# Designing a minibinder for a DUF2794 protein

The target, a DUF2794 domain-containing protein from Alphaproteobacteria: MVNLITLKGSRHTSHKLLFSKTELTKILNAYSNGVIKDHWRDYAIDQTGKISIFSIFKNSREKATFCITKRRESNKKLERFSLEYRLRTVEVSSNLDKILKRLENMPKLLKN

The starting binder, 64 residues long: NPEENEPLESGYTLREISEIVAFLEKLPEKVPGDPVKVEFFIGMAKSRKAFLEGAPSVRLEMAQ

In silico complex, binder last:
Amino acid sequence: MVNLITLKGSRHTSHKLLFSKTELTKILNAYSNGVIKDHWRDYAIDQTGKISIFSIFKNSREKATFCITKRRESNKKLERFSLEYRLRTVEVSSNLDKILKRLENMPKLLKN
Amino acid sequence: NPEENEPLESGYTLREISEIVAFLEKLPEKVPGDPVKVEFFIGMAKSRKAFLEGAPSVRLEMAQ
Repeated sequence: MVNLITLKGSRHTSHKLLFSKTELTKILNAYSNGVIKDHWRDYAIDQTGKISIFSIFKNSREKATFCITKRRESNKKLERFSLEYRLRTVEVSSNLDKILKRLENMPKLLKN
Repeated sequence: NPEENEPLESGYTLREISEIVAFLEKLPEKVPGDPVKVEFFIGMAKSRKAFLEGAPSVRLEMAQ
């Protein structure tokens, strides 16, 4: 049992929350569709802490227009996603597909 | 040796990275005739492969 106690890096790594391979692929697909449609240009990913954030930028010199955030609720071991538009939360769900469907519809609602 | 299934420092396995990169490498096919977006998607696939393997994140800007 000595190895379990002495591995500080292992404990630090277990505190990070990543987008899963499936989740990241879905997000990148939704992002790329927006690039194809000229809705936005840039993105950033931050997976270094207890929250993972995919930020979408309409222009490189502006603040993020959309953010997709993944967090884990400590007492329930549930993972939740949120969609923010200009730093305001517009959708929260444990189902990433609902978040991405909302994101897909946001440019249409703003134009109409 | 199942080294492909062991997480890298980034937290992803080589198998997971390969699958994400394979998806990204098909994106240029969605924009035939738009060389700016083709170049952006090619750069995106390379940049994301490096990032998922543990390199610092690099932000790519589309030309023009």

The site spans a target helix bearing Lys21, Leu28, Tyr31, Val35 and Ile36, a strand from Arg41 to Gln47, and nearby loops. The binder brings two helices and a short strand to it.

All structures and changes in binding here come from computation, not experiment. Each variant is built on and compared with the reference, the best design so far.

## The two binder helices

Problem: What does K37A/M44V do in the second helix?

Solution: It is expected to hurt badly, and no reliable pose emerges. Binder Lys37 forms a salt bridge with target Asp38 and a hydrogen bond to the Ile36 backbone, while binder Met44 rests on Leu28, Tyr31 and Tyr43. Losing the charge or the reach could be responsible.

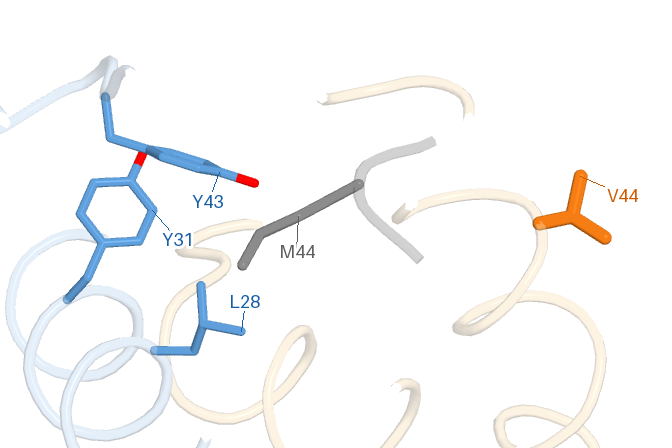
M44V beside Leu28, Tyr31 and Tyr43, with the old side chain gray, the new one orange and target residues blue. These views use one predicted model apiece and draw its polar contacts as dashes; the text follows the consensus of the predictions, so the two can differ.

Problem: How does K30D/R48K fare?

Solution: It is far inferior by the score, with no dependable pose. Binder Lys30 lies against target Ile36, and binder Arg48 touches and hydrogen-bonds to Tyr43. Aspartate reverses a charge and lysine has fewer hydrogen-bond donors than arginine, but their effects cannot be separated.

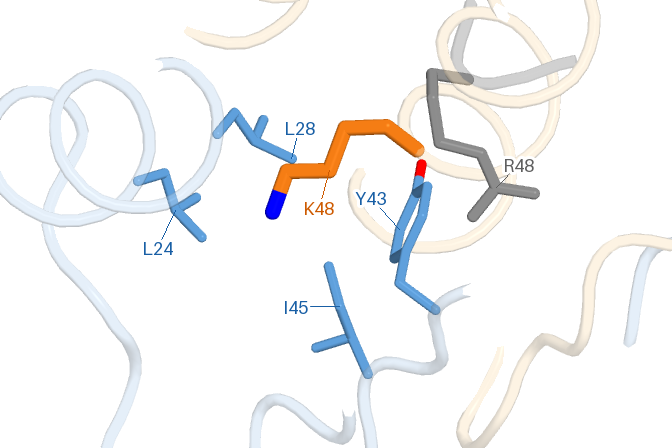
R48K with target Leu24, Leu28, Tyr43 and Ile45.

Problem: What happens when F23S/F40E makes two aromatic positions polar?

Solution: Predicted binding is much weaker and the placement uncertain. Binder Phe23 covers target Thr25, Leu28 and Asn29, and Phe40 covers Tyr31 and Val35. Serine and glutamate probably suit this largely nonpolar surface poorly.

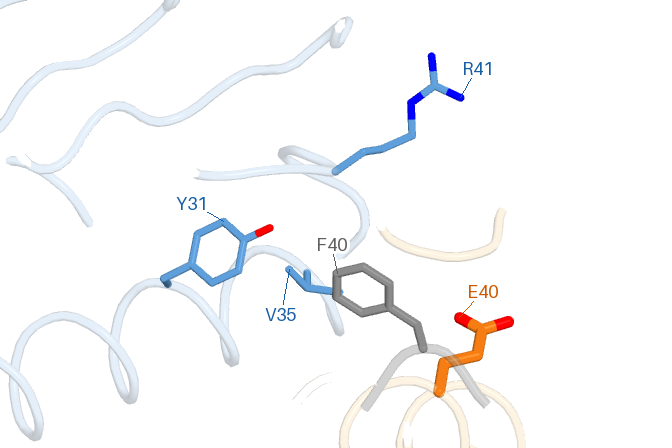
F40E with target Tyr31, Val35 and Arg41.

Problem: What about E19Q/F41L, two conservative mutations?

Solution: The pair is expected to hurt greatly, leaving no trustworthy pose. Glutamine lacks the charge for binder Glu19's salt bridge with target Lys21. Leucine lacks the ring that Phe41 lays across target Ser32, Val35 and Ile36.

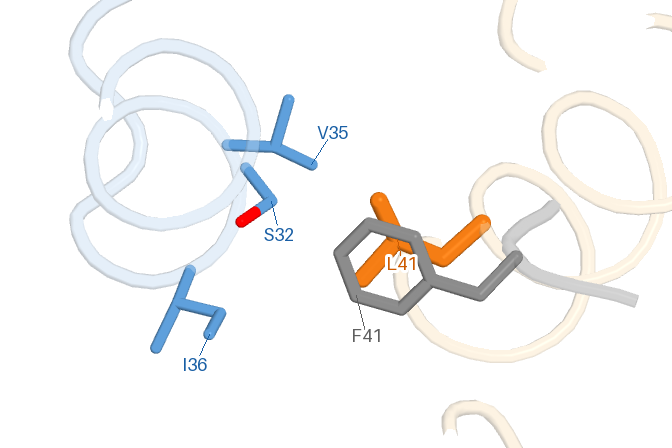
F41L with target Ser32, Val35 and Ile36.

## The binder's loops

Problem: What does M62L change near the binder's C-terminus?

Solution: This variant is predicted to bind more tightly and becomes the reference. Met62 touches target Arg41, whereas leucine makes no persistent contact here, so the contacts do not explain the gain.

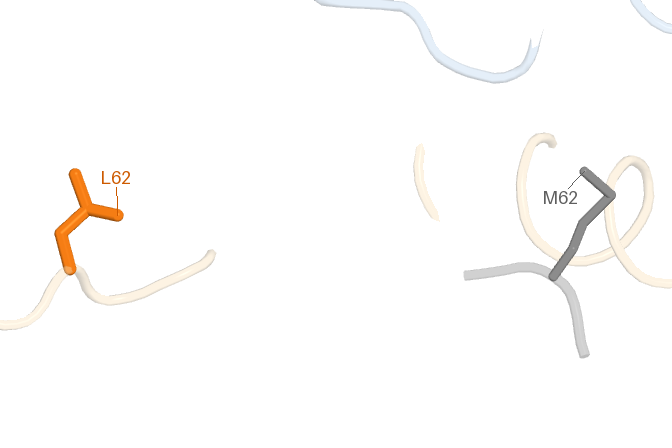
M62L, with no target residue near enough to be drawn.

Problem: What does one added methyl group, G11A, do?

Solution: It is expected to hurt severely, and the pose becomes unreliable. Binder Gly11 only grazes target Leu18, but its neighbor Tyr12 contacts Leu18, Phe19 and Gln47. The loop may need glycine's backbone freedom or small size.

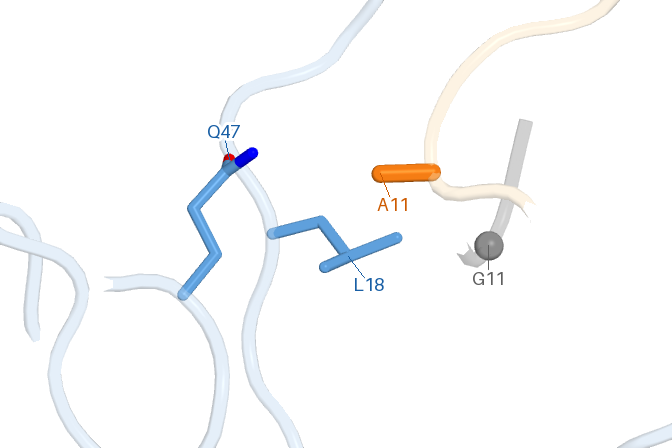
G11A with target Leu18 and Gln47.

## Along the target helix

Problem: How does F41L behave alone?

Solution: The variant is predicted to bind far more weakly. Leucine keeps target Ile36 but loses Ser32 and Val35. The binder shifts, its Phe40 leaving Tyr31 and its Lys30 finding Asn33. The broad ring apparently helps seat the binder.

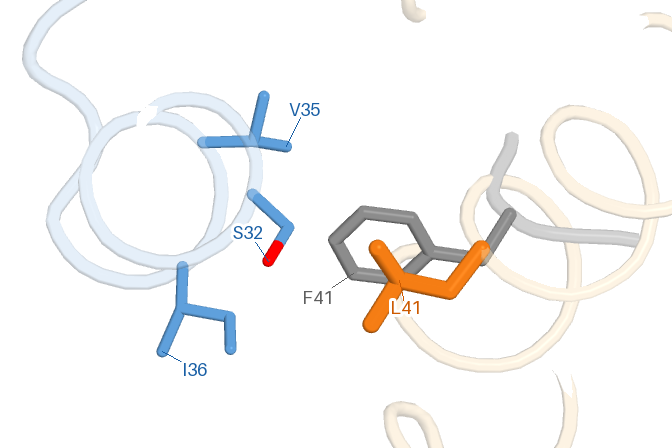
F41L with target Ser32, Val35 and Ile36.

Problem: What follows from shortening a first-helix side chain with L24V?

Solution: The result is inferior by the score. Binder Leu24 presses on target Leu28, which valine hardly reaches. Binder Met44 picks up a contact with Leu28, apparently too little to compensate.

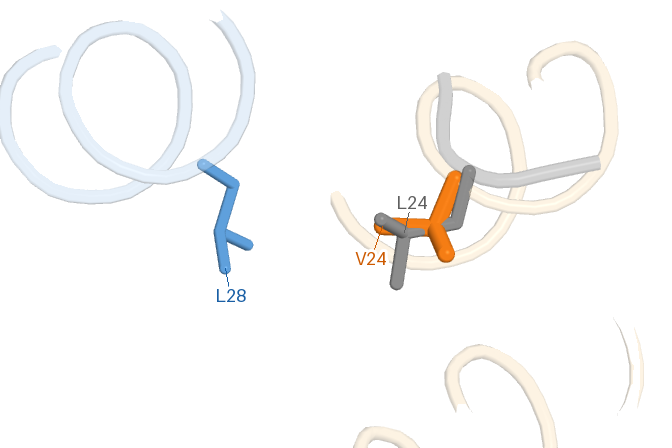
L24V with target Leu28.

Problem: What does F23W/K37V do?

Solution: Expected binding drops sharply, with no credible pose. Tryptophan may crowd the spot that binder Phe23 fills beside target Leu28, and valine cannot keep Lys37's salt bridge with Asp38. Either could be the cause.

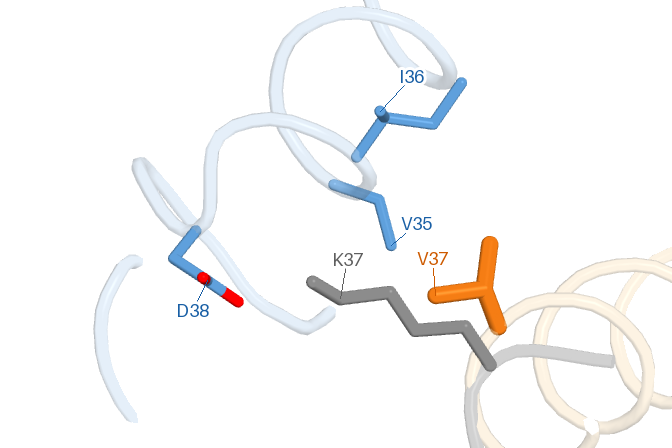
K37V with target Val35, Ile36 and Asp38.

## The second helix and the target strand

Problem: What comes of R48I/E61S?

Solution: It is expected to help, and both mutations enter the reference. Binder Ile48 gives up arginine's hydrogen bond to target Tyr43 but nestles among Leu28, Tyr43 and Ile45, a fitting home for a nonpolar side chain. Binder Ser61 hydrogen-bonds to Asp42, where glutamate had no lasting contact and might have been repelled.

Binder Val58 also gains a backbone hydrogen bond with target Ile45, and Ser47 bonds to Tyr43, while Tyr12 loses Gln47. Neither mutation can take the credit alone.

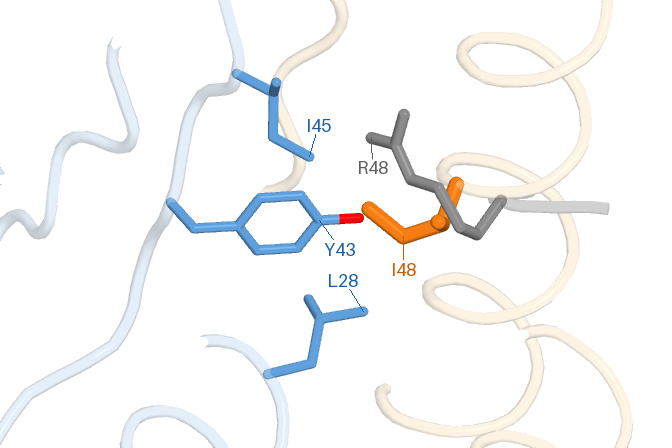
R48I with target Leu28, Tyr43 and Ile45.

Problem: How does S10Y/F51M compare?

Solution: Predicted binding is about the same, so the reference stands. Like the serine before it, binder Tyr10 only brushes target Leu18. Met51 keeps phenylalanine's contact with Ile45 but not Gln47. Gains and losses elsewhere may cancel.

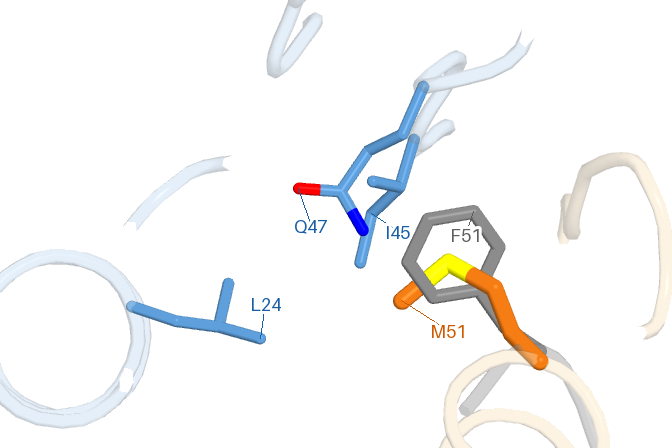
F51M with target Leu24, Ile45 and Gln47.

Problem: What does a polar amide do in F41N?

Solution: It is expected to hurt considerably. Asparagine skims target Ser32 and abandons Val35 and Ile36, while binder Phe23 loses Leu28. As with leucine, incomplete coverage of this patch is a likely reason.

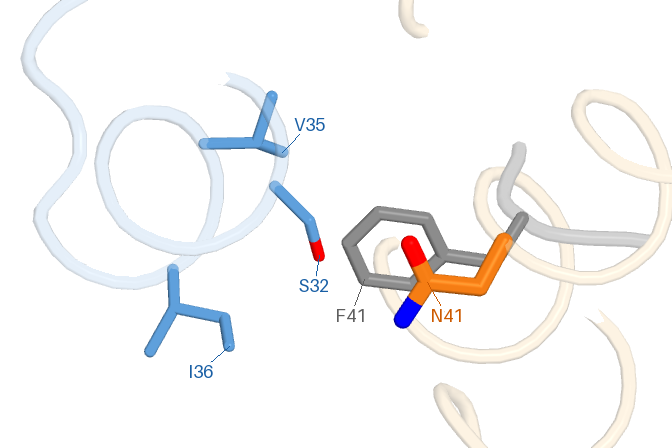
F41N with target Ser32, Val35 and Ile36.

Problem: And the neighboring mutation, F40L?

Solution: It is roughly level by the score and is not kept. Leucine holds on to target Val35 and trades Tyr31 and Tyr43 for Arg41. A ring seems optional at binder position 40.

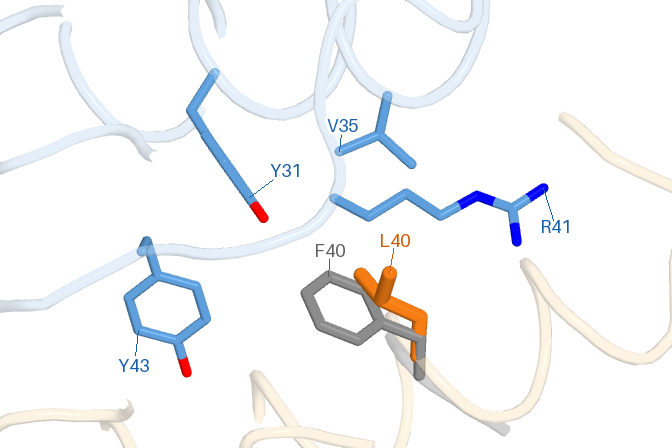
F40L with target Tyr31, Val35, Arg41 and Tyr43.

## The binder strand and helical face

Problem: What does L60Y do in the binder's strand?

Solution: Little change in binding is predicted, and the reference stays. Tyrosine, like leucine, lies against target Tyr43 and pairs with it through the backbone, so the ring seems to add little.

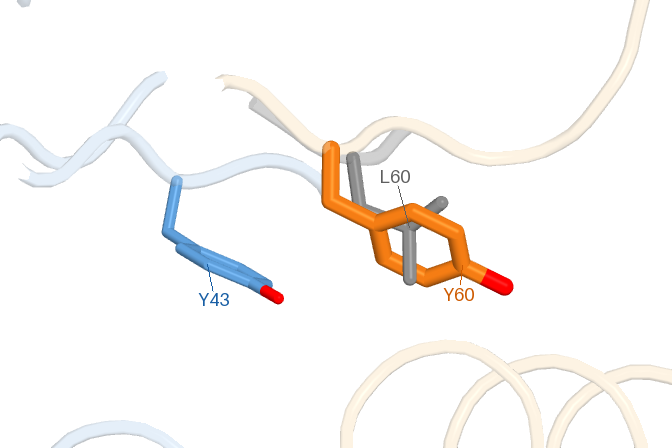
L60Y with target Tyr43.

Problem: What is the effect of E16A/F41G?

Solution: This variant is far inferior by the score. Binder Ala16 still touches target Lys21, but Gly41 makes no sustained contact, and the second helix picks up contacts with the target's N-terminus. The missing ring is the likelier cause, given the other variants at 41, though it is not isolated here.

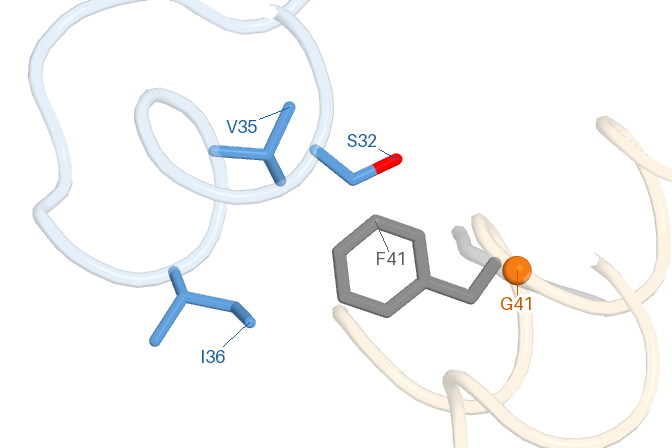
F41G with target Ser32, Val35 and Ile36.

Problem: What happens when L60G removes a strand side chain?

Solution: Tighter binding is predicted, and this becomes the reference. Glycine loses the side-chain contact with target Tyr43 but keeps the backbone hydrogen bond. Binder Val58 gains packing on Ile45 and the Leu62 backbone bonds to Arg41, while Ser47 loses Tyr43. With less bulk than leucine or tyrosine, the strand may settle better against the target.

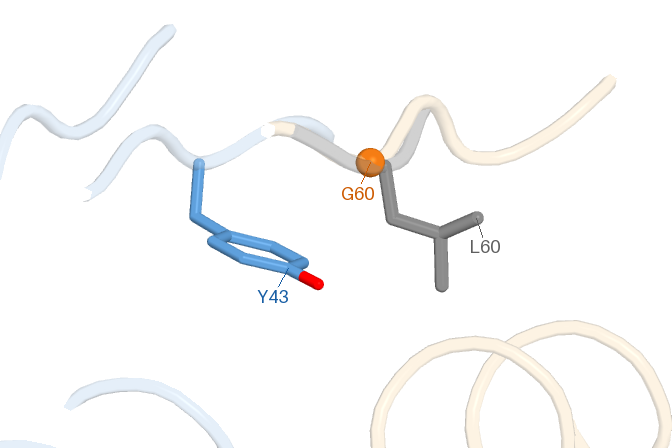
L60G with target Tyr43.

Problem: What does P56S do just before the strand?

Solution: It is expected to make little difference and is not adopted. Both residues hydrogen-bond to target Gln47 through the backbone, which probably explains the tolerance, although binder Phe51 loses its contact there.

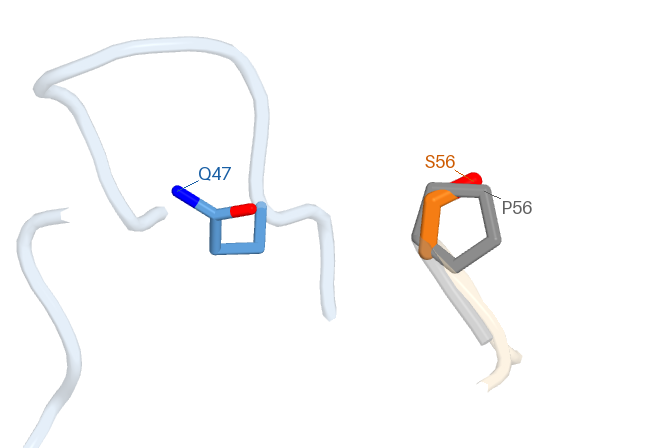
P56S with target Gln47.

## What this target wants

The best design carries R48I/L60G/E61S/M62L and is far superior to the start by the score, with a confidently modelled interface.

Its sequence: NPEENEPLESGYTLREISEIVAFLEKLPEKVPGDPVKVEFFIGMAKSIKAFLEGAPSVRGSLAQ

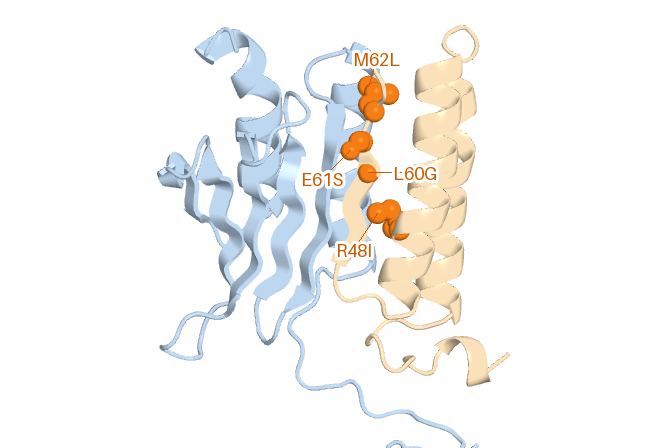
The final complex, with the target pale blue, the binder pale orange and side chains that differ from the start as orange spheres.

The predictions favor broad nonpolar coverage of the target helix. Binder position 41 wants phenylalanine over Ser32, Val35 and Ile36, and position 24 wants leucine's reach to Leu28. Position 40 accepts phenylalanine or leucine. Binder Phe23, Met44 and the salt bridges from Glu19 and Lys37 are prudent to keep, though they change only in paired mutations.

Along the target strand, the predictions favor backbone pairing from binder positions 56 to 63, with glycine at 60 and leucine at 62. They also favor the combination of nonpolar Ile48, against target Leu28, Tyr43 and Ile45, with small, polar Ser61 beside Asp42. The changes to avoid are smaller or polar residues at binder position 41, valine at 24, and even an added methyl group at Gly11.